# Substitutions in a minibinder against ATP phosphoribosyltransferase

The target was ATP phosphoribosyltransferase from Pseudogymnoascus.

Target sequence: MTSTTESTIYKLIFSVPVSHFAAVKAAVHTSGAGNFPGYTGVSFQTQGMSVFLPSGATEPNEMAETKVEVFCSGRVQAVAAVGAMKKSHPYKAVSYAVFKAENI

Starting minibinder: ETIMKEKFKGKQSKWMSVIEDKNGEEYVFTVNALRVDGYVYLLVYFYIEGSDDVKVFFYKIKEEELEEFLKKLDKFYEKIKKEILQ

A model of the two together, with the target as the first chain:
Amino acid sequence: MTSTTESTIYKLIFSVPVSHFAAVKAAVHTSGAGNFPGYTGVSFQTQGMSVFLPSGATEPNEMAETKVEVFCSGRVQAVAAVGAMKKSHPYKAVSYAVFKAENI
Amino acid sequence: ETIMKEKFKGKQSKWMSVIEDKNGEEYVFTVNALRVDGYVYLLVYFYIEGSDDVKVFFYKIKEEELEEFLKKLDKFYEKIKKEILQ
């Protein structure tokens, strides 16, 4: 009988300026995030614009950024991936989220 | 075993130690390395098995400085190990 038990999957989503994308992505993969049987360095990314209205401003700010999604095997890897992402990121306040996947 | 013995020769490397304290709790100390464009990214993380708390340290080290840094990391690891085993 083969085991059907797997680590819980988490998805890390973050935004990063285009100029720092390669460095931050590499740091995230140091955790092992994005490595699965038959695959290494897996992530999905899309180019976009972050838009926000700073307090007291009359016009929105726009920043060109890369949105990155990467899967983590288990919570420990997810926390390590977040740590690597934050510590390598050019911003002190990083826009990110982590989602726990259903095991179905 | 010590972090220096691993030497982290490949493009990707992992070193892990599990330390059991007097109460049977398992502490996991992990060092992952990835080589990128003349640098070595070192991701060090430390947690108690089953805990929600994971301490994470990240370093970007020039290739030529890696050996000296690993000596410092080894000292850090030995200090933690000593504190756990007291």

All structures and outcomes here were predicted by computation and judged at the binding interface, not measured.

1. The first variant combined L43S, Y45F and V54W, and its predicted affinity fell far below that of the starting design, which remained the incumbent. The binder's Leu43 had rested against the target's Thr30, Ser31, Ala80 and Ala84, while its Tyr45 and Val54 both met target Val76. The variant could not be placed reliably. Trading a central leucine for small, polar serine may have removed important packing, though the substitutions were not tested separately.

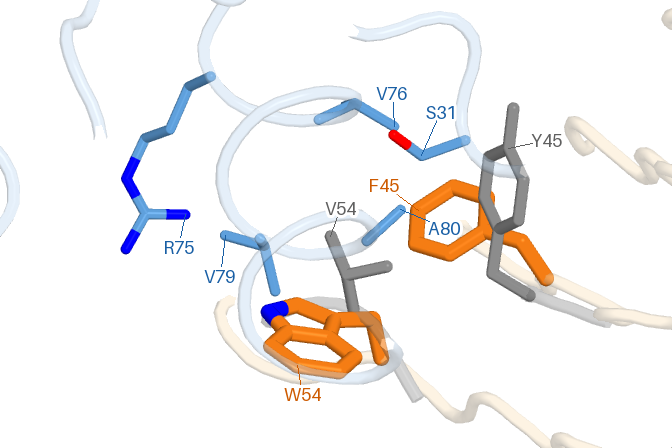
Y45F and V54W on the earlier pose near target Val76, Val79 and Ala80, with old side chains gray, new ones orange and target residues blue. Throughout, dashed lines are the polar contacts of just the one model drawn; the discussion ignores those that don't recur across predictions.

2. The modelled interaction of the Y41Q, L43T and Y47W variant lost a great deal of strength against the incumbent. Binder Tyr41 had covered the target's Ala26 and Ala27, and binder Tyr47 had leaned on target Val76. No dependable binding arrangement remained. Glutamine and threonine plausibly offered too little nonpolar surface to this alanine-rich site.

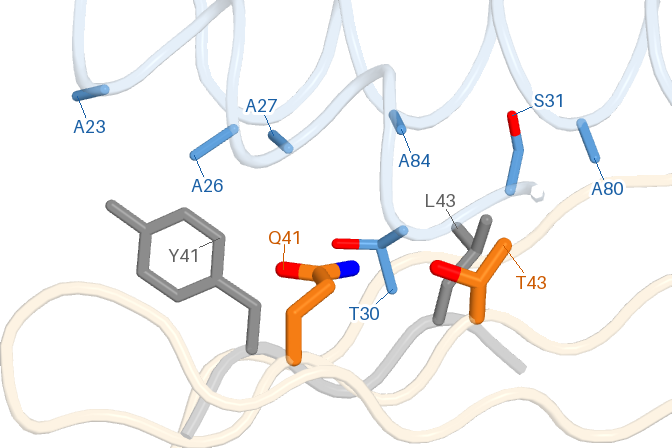
L43T and Y41Q on the earlier pose, near target Ala26, Ala27, Thr30 and Ala80.

3. Versus the incumbent, the A33G and L43M variant was predicted to be a far weaker binder. The binder's Ala33 had only grazed target Thr30, yet the variant had no convincing position on the target. Glycine may have loosened the binder's strand, or methionine may have fitted poorly where branched leucine had sat.

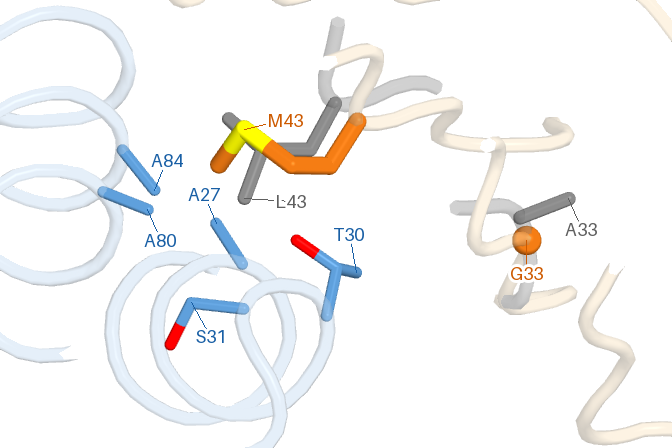
L43M and A33G beside target Thr30, Ser31, Ala80 and Ala84.

4. In this model, L34M and Y45T appeared to leave the binder far better at binding, and the variant became the incumbent. Binder Met34 kept leucine's contacts with target Ala26 and Thr30 and also reached His29. Binder Thr45 only brushed target Ala80, where tyrosine had covered Val76 and Ala80. Elsewhere, the binder's Gln12 gained a hydrogen bond to the target's His29 backbone and its Val36 met target Ala26, although its Asn32 lost a bond to target Thr30. Either longer reach or reduced bulk could have helped the sheet settle.

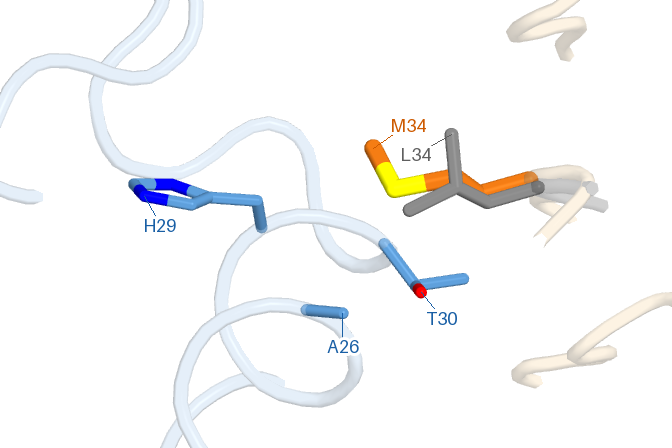
L34M beside target Ala26, His29 and Thr30.

5. The binder substitutions T30V and F57D were flagged for a loss of predicted affinity. Neither position had made steady contact before. Binder Val30 still made none, while Asp57 formed a salt bridge with target Lys87, and binder Val54 lost touch with target Val76. An attractive new charge pair did not guarantee a better interface overall.

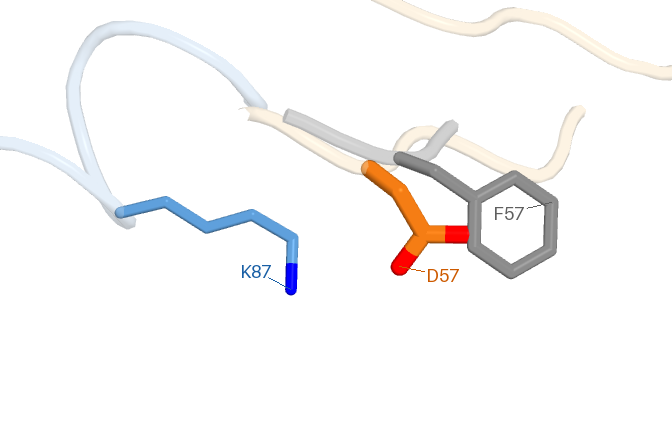
F57D beside target Lys87.

6. Together, M34V, Y41R and L43D appeared to impair modelled binding severely. The replaced residues had covered much of the target's helical face, including Ala26, Ala27, Thr30 and Ala84, and no reliable complex emerged without them. Burying arginine and aspartate against those uncharged side chains would probably be costly.

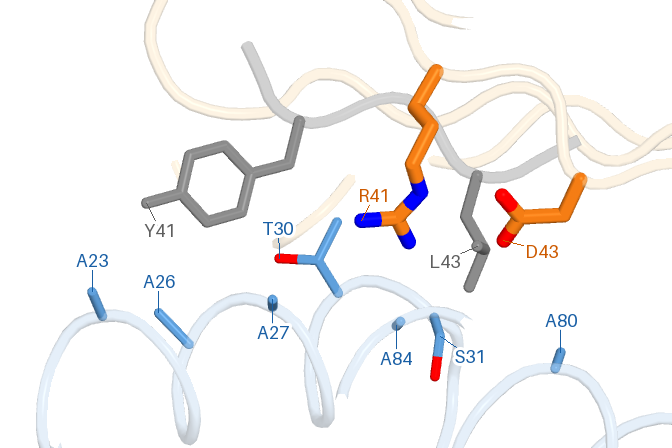
L43D and Y41R near target Ala26, Ala27, Thr30 and Ala84.

7. With A33L and D52L, predicted affinity showed no real departure from the incumbent, which stayed in place. Binder Leu33 skimmed target Thr30 as alanine had. Like aspartate, binder Leu52 lay against target Arg75 and hydrogen-bonded to it through its own backbone, which may explain why the negative charge was dispensable.

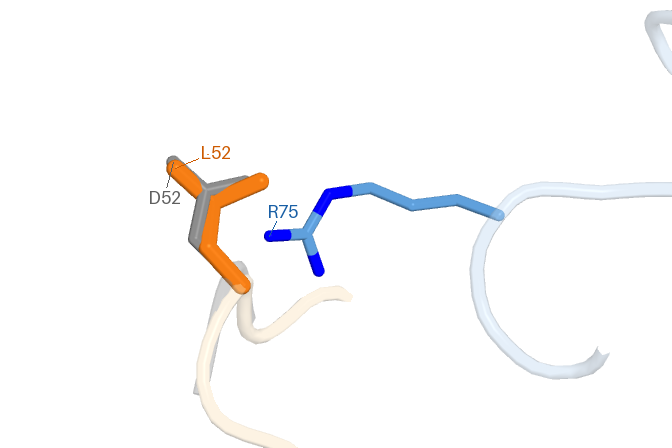
D52L beside target Arg75.

8. The computed interaction of the M34R, D52E and F58H variant was much weaker than the incumbent's. Binder Met34 had contacted the target's Ala26, His29 and Thr30, and binder Phe58 its Ala27, Ala84 and Lys87. The variant's placement was uncertain. Making two hydrophobic contacts charged or polar seemed a likelier cause than lengthening the acidic loop residue.

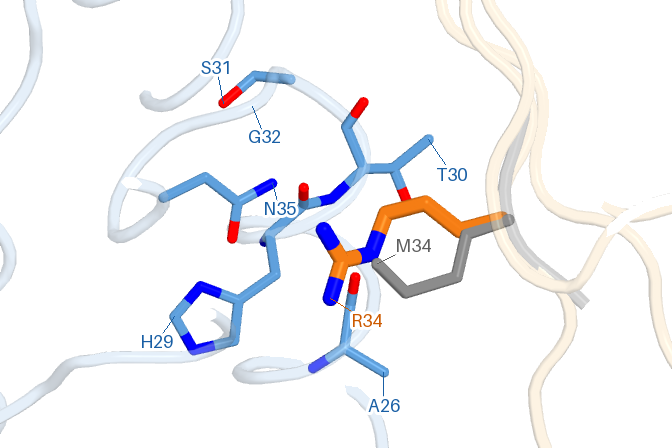
M34R on the earlier pose, near target Ala26, His29 and Thr30.

9. Compared with the incumbent, the Q12I and V56L variant was expected to bind far more weakly. Binder Gln12 had hydrogen-bonded to the target's His29 backbone and Asn35, while binder Val56 sat against target Val79 and Ala80. The variant found no trustworthy fit. Isoleucine's side chain cannot make those bonds, and leucine may have crowded the target helix.

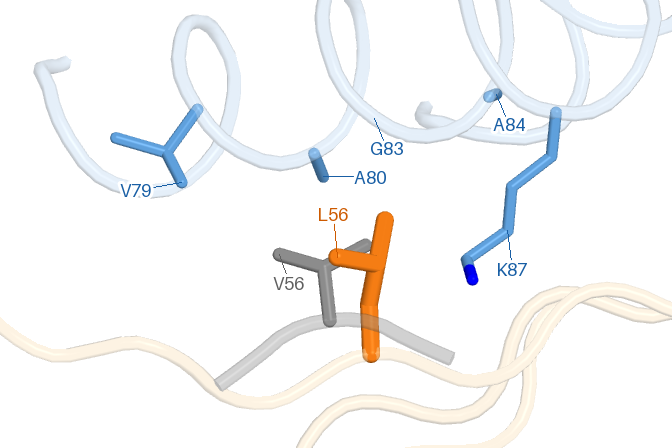
V56L near target Val79, Ala80, Gly83 and Ala84.

10. In the prediction, T2K and F58L left the binder no better or worse at binding, and neither was kept. Binder position 2 made no steady contact in either form. Binder Leu58 retained target Ala27 and Lys87 and exchanged Ala84 for Ser88, suggesting that a nonpolar side chain could serve here without an aromatic ring.

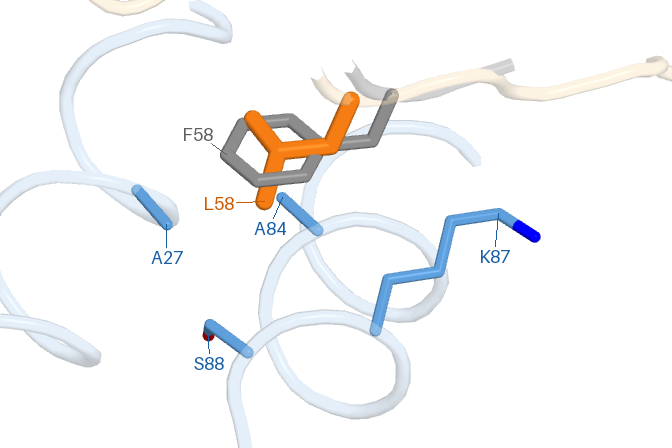
F58L beside target Ala27, Ala84, Lys87 and Ser88.

11. Q12Y, M34L and F57D were flagged for a gain in predicted affinity, making this variant the incumbent. Binder Tyr12 replaced glutamine's hydrogen bonds with bonds to the target backbone at Thr30 and Gly32, and also lay against Thr30. The restored binder Leu34 gave up target His29, and binder Asn32 regained its bond to the target's Thr30 backbone. Binder Asp57 only grazed target Lys87. The added backbone bonds offered a plausible explanation, although no substitution was isolated.

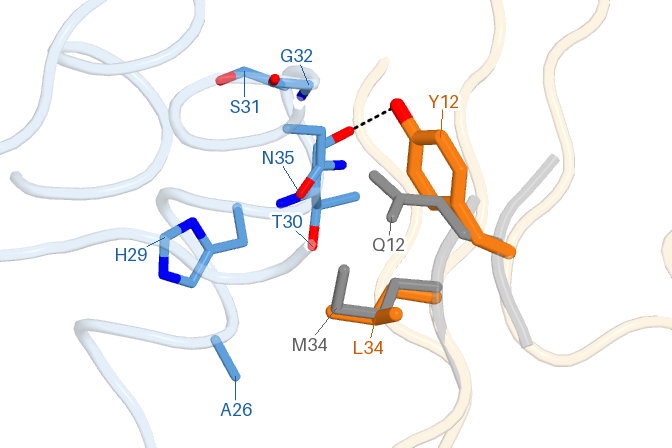
Q12Y and M34L near target Ala26, His29, Thr30 and Gly32.

12. L34M with L43V appeared to impair predicted binding. Binder Val43 held target Thr30 and Ser31 but no longer reached Ala80 or Ala84. Binder Met34 shifted from target Ala26 to His29, and binder Tyr12 lost both bonds to the target backbone. Methionine had been part of a gain alongside Gln12, so it may have been a poorer neighbour for tyrosine.

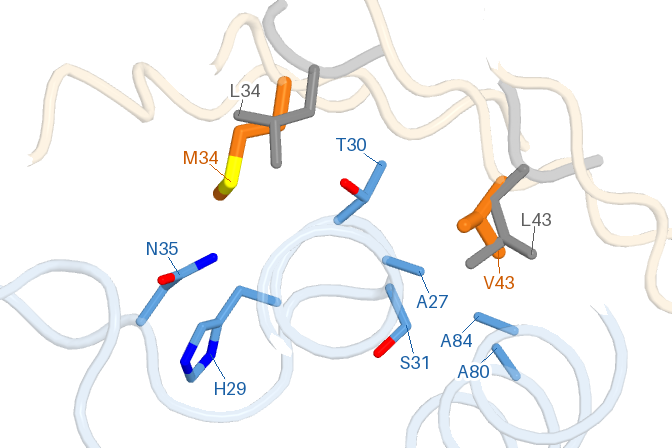
L43V and L34M near target His29, Thr30, Ser31 and Ala80.

13. For K11G, Y39K and L43V, computed affinity declined steeply from the incumbent. Binder positions 11 and 39 had no steady target contact before or after, and Val43 again fell short of target Ala80 and Ala84. The binder's Tyr12 lost its bond to target Thr30, and its Tyr41 moved from target Ala27 to Thr30. A flexible glycine next to Tyr12 might have unsettled that residue, but the cause remained open.

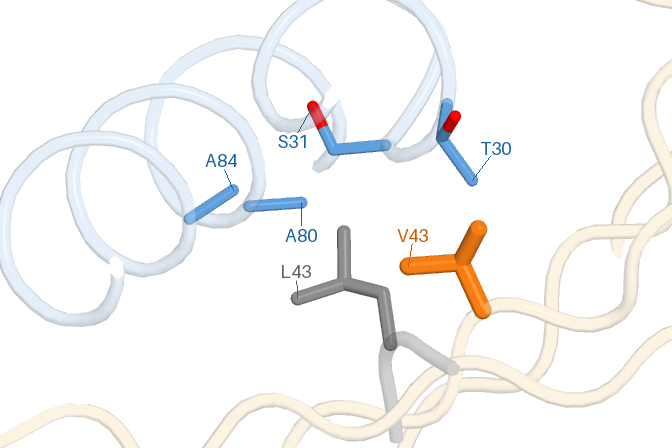
L43V beside target Thr30, Ser31, Ala80 and Ala84.

14. The modelled interaction of the L43V and F58L variant kept roughly the strength of the incumbent, without replacing it. Binder Val43 lost target Ala80 and Ala84, binder Leu58 swapped target Ala84 for Ser88, and binder Tyr41 picked up target Thr30. The binder's Tyr12 bonds survived. Valine was thus tolerable here, suggesting that it did not by itself explain the previous two losses.

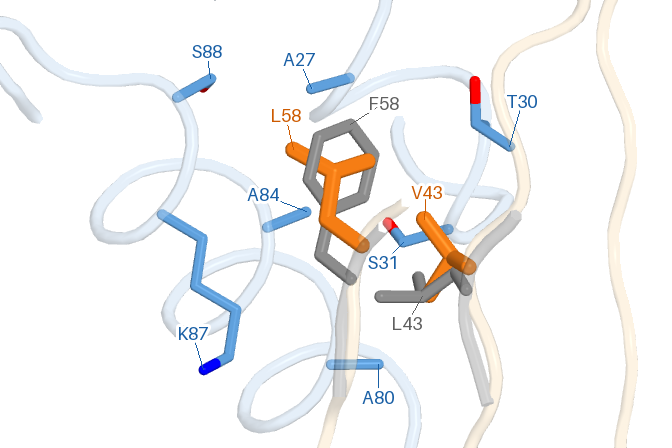
F58L and L43V near target Thr30, Ser31, Lys87 and Ser88.

15. Versus the incumbent, the L43V, F58L and L66F variant was predicted to be the weaker binder. It differed from the preceding variant only at binder position 66, in a helix, where neither leucine nor phenylalanine steadily touched the target. The contact changes were the same and did not explain the decline. The larger ring may have disturbed the binder's own packing.

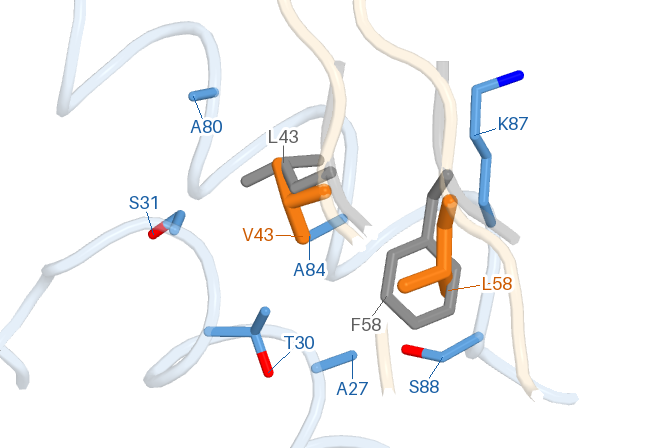
F58L and L43V beside target Ala27, Thr30, Ala84 and Lys87.

16. In this model, L34M, F58L and D74N appeared to leave the binder far worse at binding. Binder Leu58 made its familiar contacts, and position 74 stayed off the interface. Binder Met34 again traded target Ala26 for His29, and binder Tyr12 again lost its bonds to target Thr30 and Gly32. The repetition strengthened the inference that Met34 and Tyr12 suited each other poorly, though D74N may have contributed.

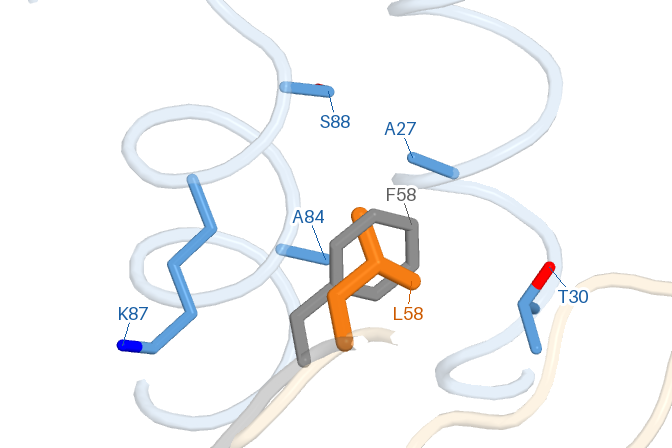
F58L near target Ala27, Thr30, Lys87 and Ser88.

17. N32L and D52W were flagged for a large loss of predicted affinity. Binder Asn32 had hydrogen-bonded to the target backbone at Thr30 and Ser31, whereas leucine merely rested against Ser31. Binder Tyr12 lost its bonds too. Binder Trp52 touched target Arg75 and Val79 but gave up the backbone bond to Arg75. The added nonpolar contact apparently could not repay the lost hydrogen bonds.

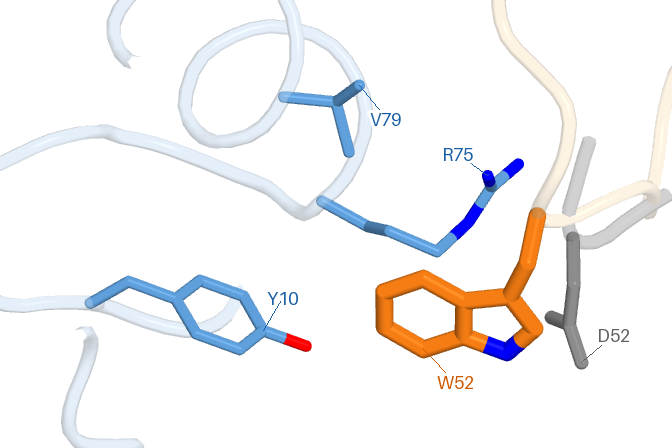
D52W near target Tyr10, Arg75 and Val79.

18. F46L and F58L appeared to have essentially no effect on computed binding, so the incumbent stood. Binder position 46 made no steady target contact either way, and Leu58 once more met target Ala27, Lys87 and Ser88. Binder Asp52 gained a salt bridge with target Arg75 while binder Val56 lost target Val79, changes that may have offset each other.

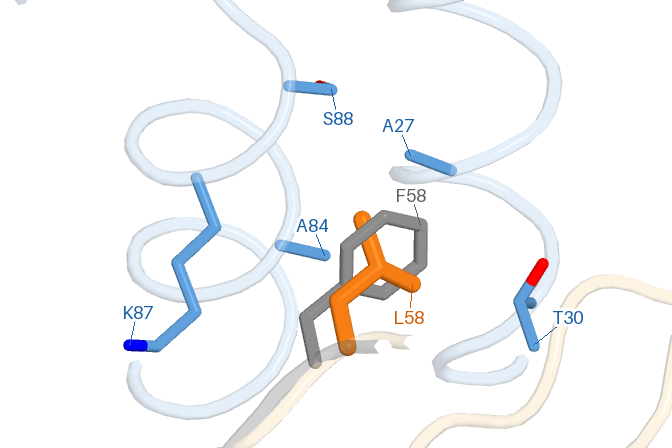
F58L beside target Ala27, Ala84, Lys87 and Ser88.

19. With N32Y, D52Q and V56Y, predicted affinity dropped far below the incumbent's. Binder Val56 had fitted against the target's Val79, Ala80 and Gly83, and binder Asn32 had bonded to the target backbone. The variant could not be positioned with any certainty. Bulky tyrosines at these close approaches may have held the two surfaces apart.

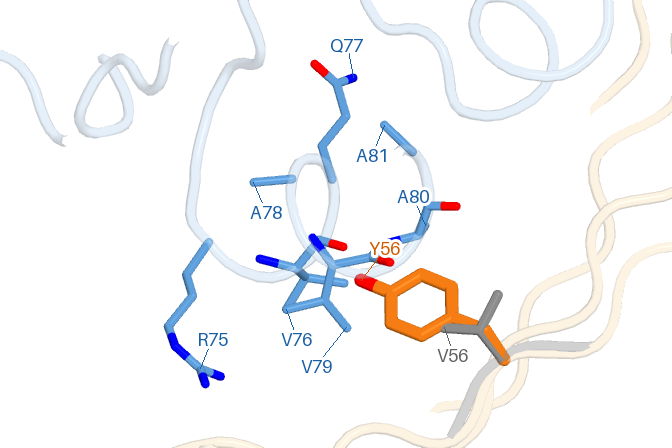
V56Y on the earlier pose, near target Val76, Val79 and Ala80.

The best design overall was variant 11, which carried Q12Y, Y45T and F57D relative to the start and was predicted to bind far better, with a confidently modelled interface.

Final sequence: ETIMKEKFKGKYSKWMSVIEDKNGEEYVFTVNALRVDGYVYLLVTFYIEGSDDVKVDFYKIKEEELEEFLKKLDKFYEKIKKEILQ

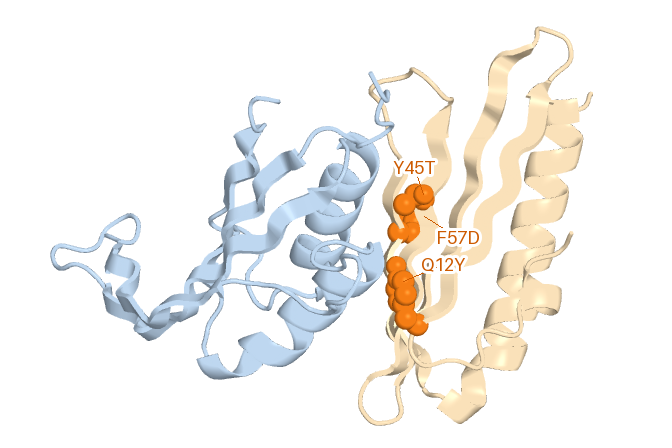
The final complex, with the target pale blue, the binder pale orange and the side chains changed by Q12Y, Y45T and F57D as orange spheres.

Against this target, the predictions favored a binder sheet that laid nonpolar side chains across alanine-rich helices and hydrogen-bonded to the target backbone from Thr30 to Gly32. The binder's Tyr12 and Asn32 supplied those bonds, and every variant that lost a Tyr12 bond fared worse. Leucine appeared to suit binder position 34 better than methionine once Tyr12 was present.

The favored packing came from the binder's Leu34, Tyr41, Leu43, compact Val56 and Phe58, with its Tyr47 and Val54 covering target Val76. Leucine was tolerated at binder position 58, as was valine at 43 alongside it, and position 45 did not need a large ring. Binder position 52 held target Arg75 through its backbone, with either aspartate or leucine.

The predictions argued against polar or charged residues at binder positions 34, 43 and 58, replacing Tyr41 with glutamine or arginine, extra bulk at 54 or 56, and giving up Asn32. They also suggested care with glycine and with changes to the binder's helix. Because these substitutions came in groups, each warning remained an inference.